User: Which surface of the target, a lactococcin 972 family bacteriocin from Propionibacteriaceae, does this 88-residue minibinder cover?

Target: MATTACAGAALLICTAAPAFATTTSAGGGIWSYGFDGKGTQVYSNYLHPTRYHHSSTINYWSEYSCHEAARTKWARTSERADPKKGHRDYAYWGLGHCGS

Starting binder: NSEKDRREGIGLVREMMKFPSPLTDAVREAAKPLRKGDPSADEVDTFRGLVINAARTLASRNPALARLAELAQGFSADTLVELAKYAD

The predicted pose of the binder on its target:
Amino acid sequence: MATTACAGAALLICTAAPAFATTTSAGGGIWSYGFDGKGTQVYSNYLHPTRYHHSSTINYWSEYSCHEAARTKWARTSERADPKKGHRDYAYWGLGHCGS
Amino acid sequence: NSEKDRREGIGLVREMMKFPSPLTDAVREAAKPLRKGDPSADEVDTFRGLVINAARTLASRNPALARLAELAQGFSADTLVELAKYAD
Repeated sequence: MATTACAGAALLICTAAPAFATTTSAGGGIWSYGFDGKGTQVYSNYLHPTRYHHSSTINYWSEYSCHEAARTKWARTSERADPKKGHRDYAYWGLGHCGS
Repeated sequence: NSEKDRREGIGLVREMMKFPSPLTDAVREAAKPLRKGDPSADEVDTFRGLVINAARTLASRNPALARLAELAQGFSADTLVELAKYAD
């Protein structure tokens, strides 16, 4: 079952410039993700106007965090990061509960 | 210029809020804390995001709203507070 558009999507954020950050439409909501200004954290912030939702990150050290939010509230997640060449960090958004 | 953009944004918010939609309901809800004065950064960011989301989605019905989504990304907190006055 293809769930990327409905249940959530993962984007690989590897070896980008430390200041990489973007905001885009995703799943009926707004998804803001990338690295903080100093490049020391990878983050995922997701806001949905009508649905329960979540955001999550997995960093190079395989540390995982996920936060849920009710409609009209930001789900905000971050983890430490080191976006050096070859390091991979991931940001995710999704509908429903973490782990769904 | 920023004054022209603010006036354009106000007009577009008025047009967007005419839609009977859960999206504009969410915007209306998020506007309330901004109208009280001294909103937190999180309250401003929530209103901005919900305006962008509603404007992008409703642009399929009124293409002018795509411009509101563009403008809202760059509006200052003070401009968003002003916009909130028209999101009723």

Reply: It covers a patch of strands and loops. The target's Ile30, Leu47 and Pro49 offer nonpolar surface, met by binder Leu23 and Ala26 from helix 2 and Leu50, Ile52 and Asn53 from helix 3. Charges pair up too: binder Glu29 with target Arg71, and binder Asp42 and Asp45 with target Arg76. All structures here are computed, so every effect on binding is a prediction, not a measurement.

User: What do the binder mutations Ala26Ser and Asn53His do in the first trial?

Reply: Predicted affinity falls sharply. Originally both residues rest against target Pro49, and Asn53 also meets target Ile30. The variant has no reliable bound arrangement, so its contacts are unknown and neither mutation can be blamed alone. The starting binder remains the working design.

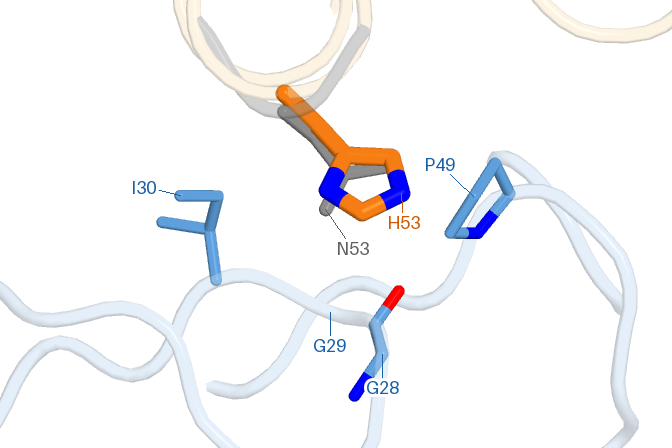
Asn53His near target Gly28, Gly29, Ile30 and Pro49, with the old side chain gray, the new one orange and target residues blue. These views use one predicted model apiece and draw its polar contacts as dashes; the text goes by what most predictions agree on, which may be fewer bonds.

User: What about Thr46Met with Asn53Tyr?

Reply: This is expected to be a weaker binder. Thr46, on helix 3, only grazes target Leu47, Thr72 and Trp74, while Asn53 sits against the target. Both replacements are larger and might crowd the interface, but the variant cannot be placed with confidence.

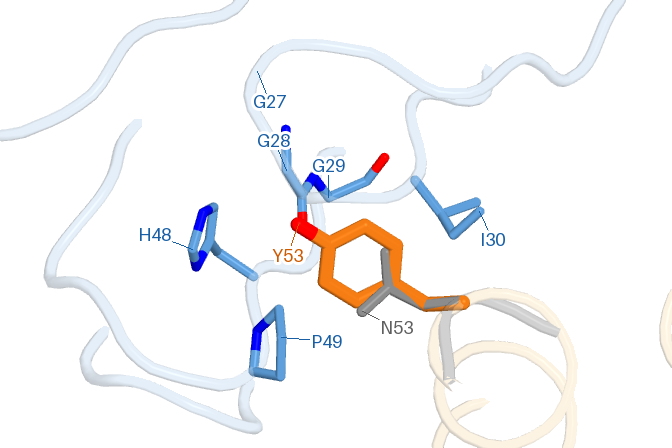
Asn53Tyr overlaid on the earlier pose, near target Gly28, Ile30, His48 and Pro49.

User: And Arg56Leu alone?

Reply: Predicted affinity rises greatly, and Leu56 enters the working design. On helix 3, Arg56 hydrogen-bonds to target Ser25, whereas leucine merely brushes Ser25 and Ile30. Binder Asp45 also loses its packing against target Trp74. These contacts do not explain the gain, though leucine may avoid the cost of partly burying a charge.

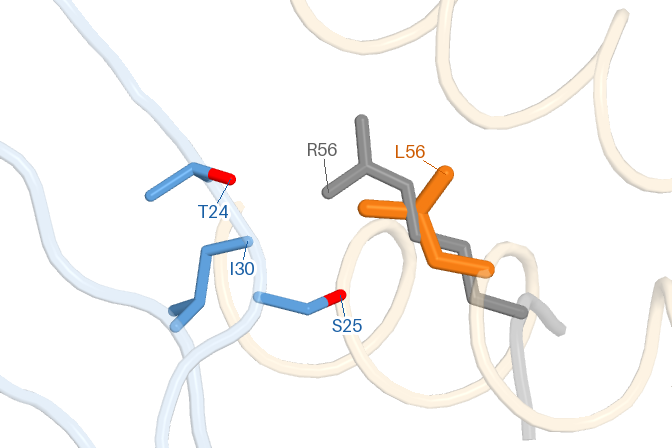
Arg56Leu beside target Thr24, Ser25 and Ile30.

User: With Leu56 in place, how does Asn53His fare by itself?

Reply: It is expected to be a much weaker binder. In the working design, Asn53 hydrogen-bonds to the backbone of target Gly28 and lies against Gly29 and Pro49. With histidine, no dependable complex emerges. A rigid ring may fit poorly so close to the target's backbone.

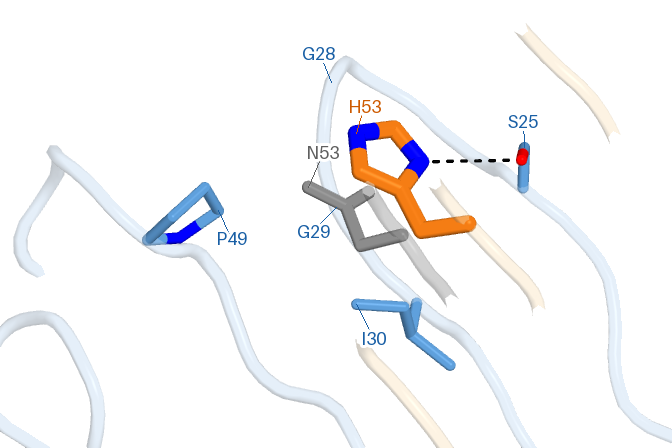
Asn53His with target Ser25, Gly28, Gly29, Ile30 and Pro49.

User: What happens with Leu50Phe and Asn53Ser?

Reply: Predicted affinity falls steeply. Leu50, on helix 3, nestles among target Leu47, Pro49 and Thr72. Phenylalanine could overfill that space while serine shortens the reach of position 53, but the variant's placement is too uncertain to tell.

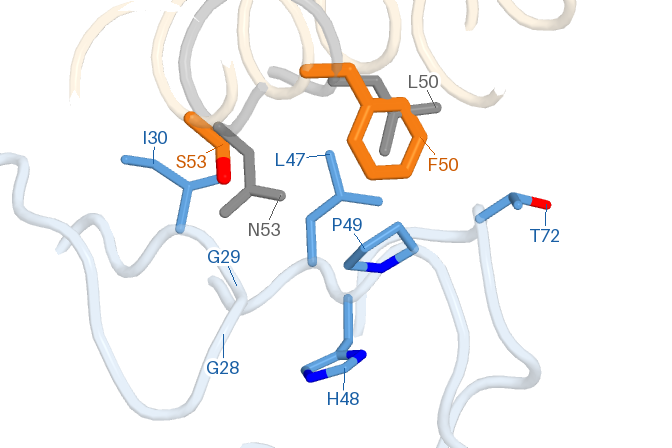
Leu50Phe and Asn53Ser amid target Gly28, Ile30, Leu47, Pro49 and Thr72.

User: How does Asp42Ala compare?

Reply: A far weaker binder is expected. Asp42, on helix 3, forms a salt bridge with target Arg76, and the alanine variant finds no convincing position on the target. This isolated change suggests that the carboxylate matters here.

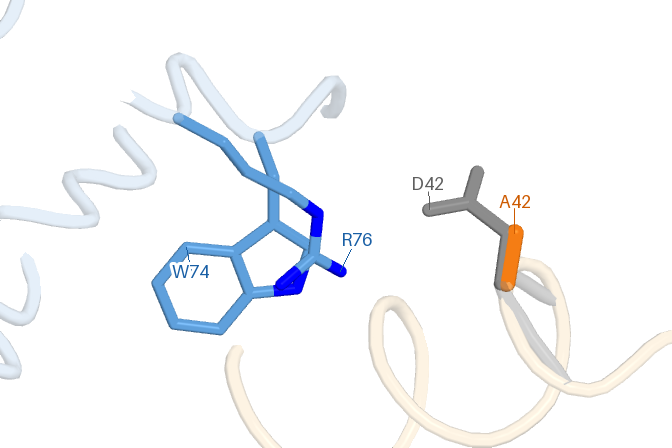
Asp42Ala overlaid on the earlier pose, with target Trp74 and Arg76.

User: And Asp45Glu?

Reply: Predicted affinity falls a long way. Binder Asp45 makes a backbone hydrogen bond to target Trp74 and a salt bridge with Arg76. Glutamate keeps the hydrogen bond but loses the bridge. Its charge is the same, so the extra methylene probably puts the carboxylate out of position.

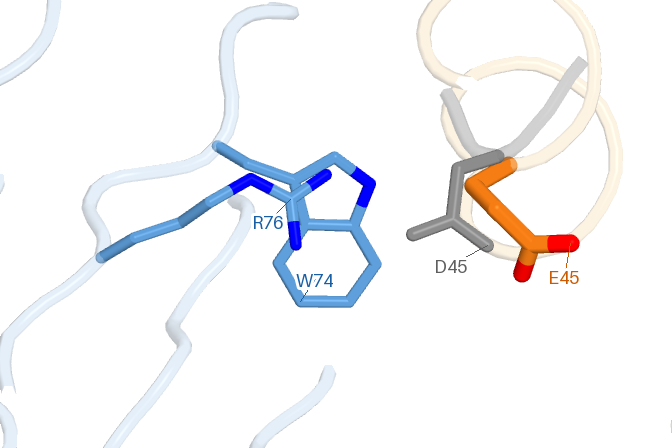
Asp45Glu beside target Trp74 and Arg76.

User: What does the trial of Leu50Tyr with Gln73Tyr show?

Reply: The pair is expected to make a much weaker binder. It replaces the leucine lying against target Leu47, Pro49 and Thr72, along with a helix 4 glutamine that contacts target Thr23. No trustworthy pose results. Aromatic bulk at position 50 is again a suspect, though not an isolated one.

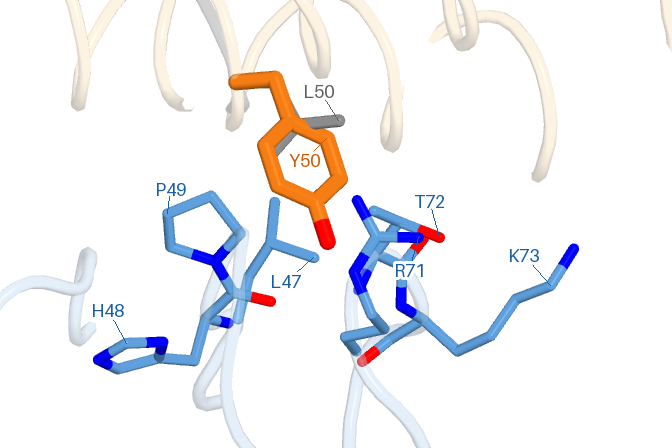
Leu50Tyr overlaid on the earlier pose, near target Leu47, Pro49, Arg71 and Thr72.

User: How about Asp45Leu with Leu50Met?

Reply: There is a large fall in predicted affinity. Leucine cannot reproduce the salt bridge to target Arg76, and flexible methionine may settle less well against target Leu47 and Pro49. Either could contribute, and the new contacts cannot be assigned reliably.

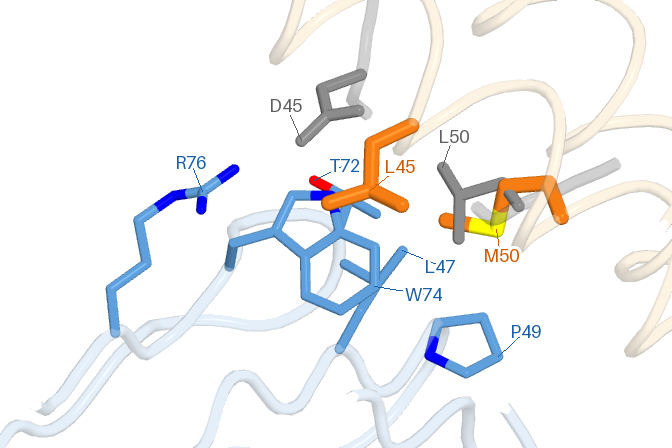
Asp45Leu and Leu50Met with target Leu47, Pro49, Thr72, Trp74 and Arg76.

User: What does Asn53Ser do on its own?

Reply: Predicted affinity falls. Serine preserves the hydrogen bond to the backbone of target Gly28, but leans on Ile30 instead of Gly29 and Pro49. Binder Ala26 also loses touch with that proline. The hydrogen bond apparently cannot compensate for thinner packing around it.

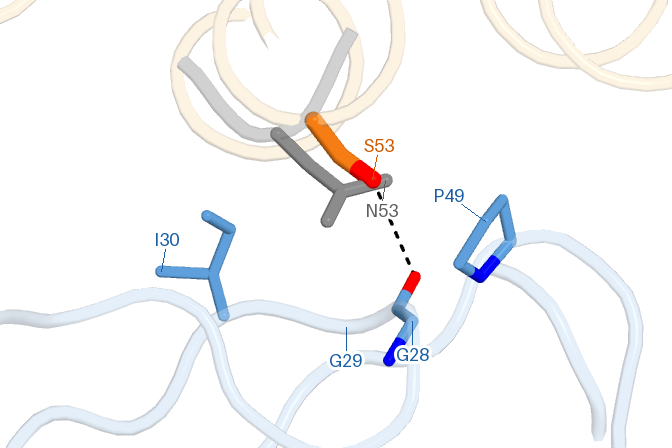
Asn53Ser near target Gly28, Gly29, Ile30 and Pro49.

User: And Leu56Ile together with Gln73Ala?

Reply: This variant is expected to be a far weaker binder. Isoleucine skims target Ser25 and Ile30 as leucine does, but alanine gives up the contact with target Thr23, and binder Ala26 separates from target Pro49. Lost packing or isoleucine's poorer fit in helices could be responsible. The working design still carries only Arg56Leu.

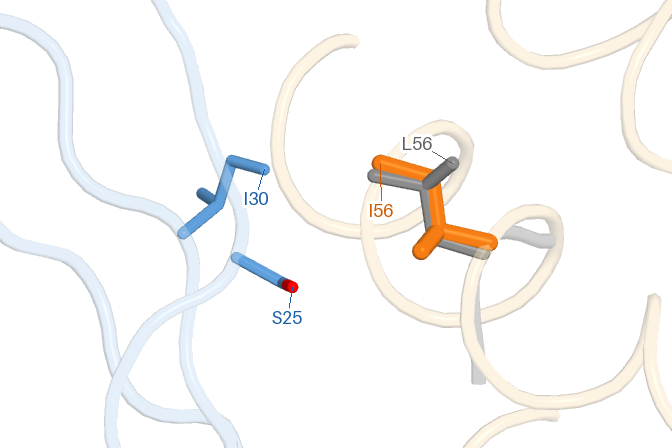
Leu56Ile beside target Ser25 and Ile30.

User: What comes of Ala59Pro?

Reply: Predicted affinity is essentially unchanged, so the working design keeps alanine. Neither residue at this helix 3 position makes lasting contact with the target. Proline often disrupts helices, but no clear penalty appears here.

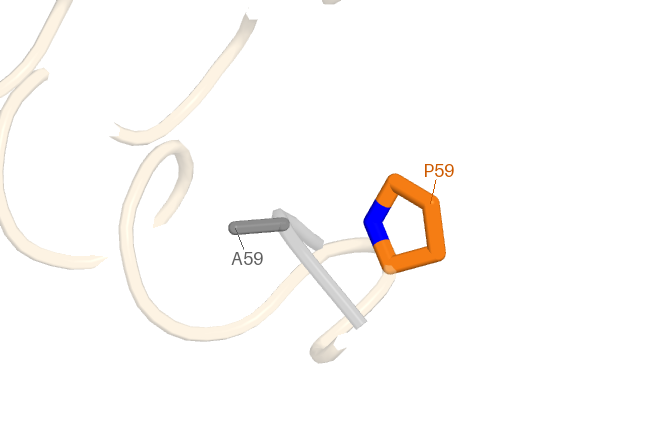
Ala59Pro with the earlier binder overlaid on the variant's pose and no target residue close enough to draw.

User: What about Pro22Glu with Asn53Leu?

Reply: This is expected to be a stronger binder, and both mutations join the working design. Position 22, on helix 2, only grazes target Thr50 before and after. Leu53 gives up the hydrogen bond and lies against target Gly28, Gly29 and Pro49, while binder Ala26 and Leu50 lose their respective contacts with target Pro49 and Thr72. Leucine may fill this spot better than small serine or rigid rings do, but its effect is not separated from that of Glu22.

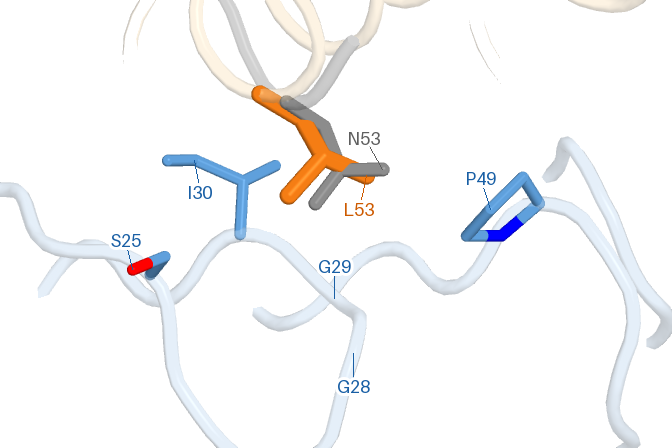
Asn53Leu with target Ser25, Gly28, Gly29, Ile30 and Pro49.

User: From there, what does Asp45Thr do?

Reply: Predicted affinity falls sharply. Threonine retains the backbone hydrogen bond to target Trp74 and adds hydrogen bonds to Trp74 and Arg76, but the salt bridge disappears. Neutral hydrogen bonds seem a poor substitute for that charge pair.

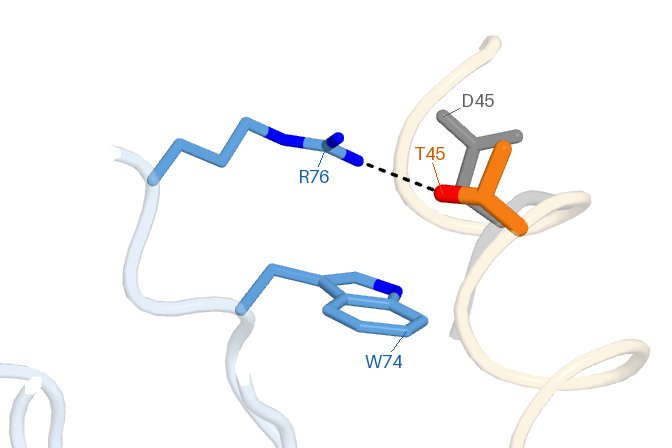
Asp45Thr beside target Trp74 and Arg76.

User: How does Thr46Asn fare?

Reply: Predicted affinity rises, and the working design takes on Asn46. Threonine at this stage hydrogen-bonds to the backbone of target Thr72. Asparagine instead bonds to the backbone of target Trp74 and rests against Lys73. Elsewhere, binder Ala26 regains target Pro49, binder Leu50 regains target Thr72, and binder Glu29 bridges to target Arg71. The new hydrogen bond may therefore help seat both helices.

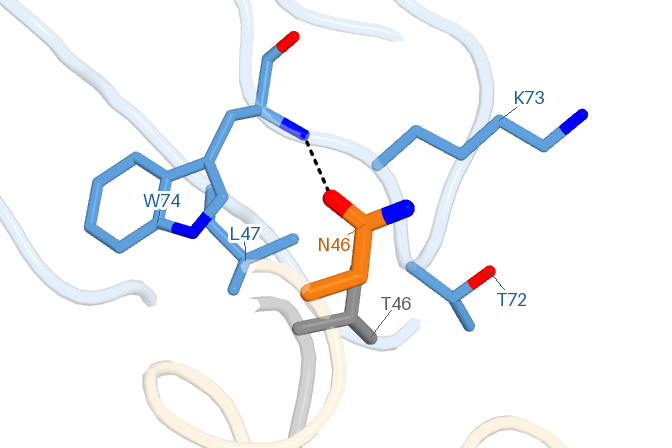
Thr46Asn among target Leu47, Thr72, Lys73 and Trp74.

User: And Asn46Glu with Thr57Asn?

Reply: A weaker binder is expected, so neither is kept. Glu46 preserves the bond to target Trp74's backbone, packs more widely across Thr72, Lys73 and Trp74, and adds a salt bridge with Lys73. However, binder Asp45 loses its backbone hydrogen bond to target Trp74, and binder Leu53 leaves target Gly29. Position 57, on helix 3, has no steady target contact either way. Local gains may come at the expense of the overall fit, though neither mutation is isolated.

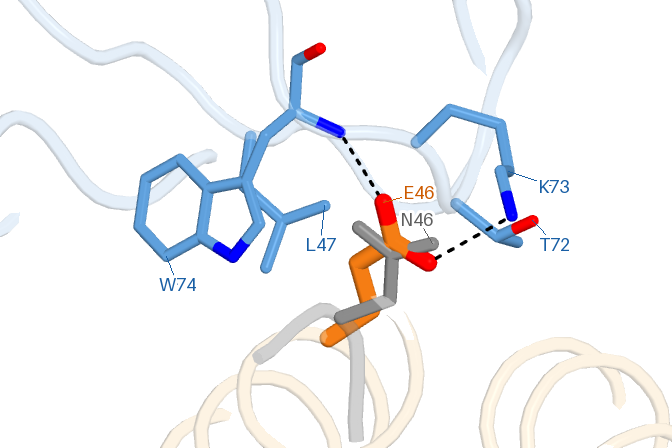
Asn46Glu among target Leu47, Thr72, Lys73 and Trp74.

User: Which design comes out best overall?

Reply: The one carrying Pro22Glu, Thr46Asn, Asn53Leu and Arg56Leu. It is expected to be a much stronger binder than the starting design, and its interface is modelled with confidence.

Final binder: NSEKDRREGIGLVREMMKFPSELTDAVREAAKPLRKGDPSADEVDNFRGLVILAALTLASRNPALARLAELAQGFSADTLVELAKYAD

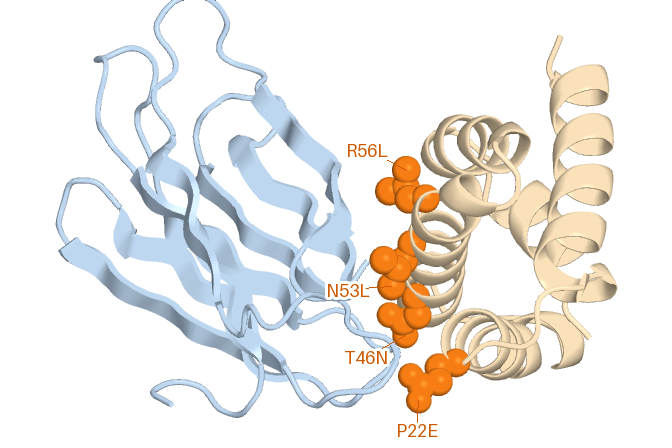
The whole final complex, with the target pale blue, the binder pale orange and side chains that differ from the start as orange spheres.

User: What does this target want from a binder?

Reply: The predictions favor aliphatic packing around target Pro49, supplied by binder Leu23, Ala26, Leu50 and Leu53. They also favor precisely placed polar groups: binder Asp45 paired with target Arg76, and binder Asn46 reaching the backbone of target Trp74. On helix 2, Glu22 rests against target Thr50 and Glu29 pairs with target Arg71. Leucine is preferred to arginine at binder position 56, and aspartate to alanine at 42, although neither position is among the main final contacts.

They argue against lengthening or neutralizing Asp45, and against histidine or serine at 53. Aromatics at 50, tyrosine at 53, longer side chains at 46 and replacements for binder Gln73 also look unfavorable, but that evidence comes only from paired mutations. Above all, the predictions favor keeping the packing around target Pro49 and the charge pairing with target Arg76 in place together.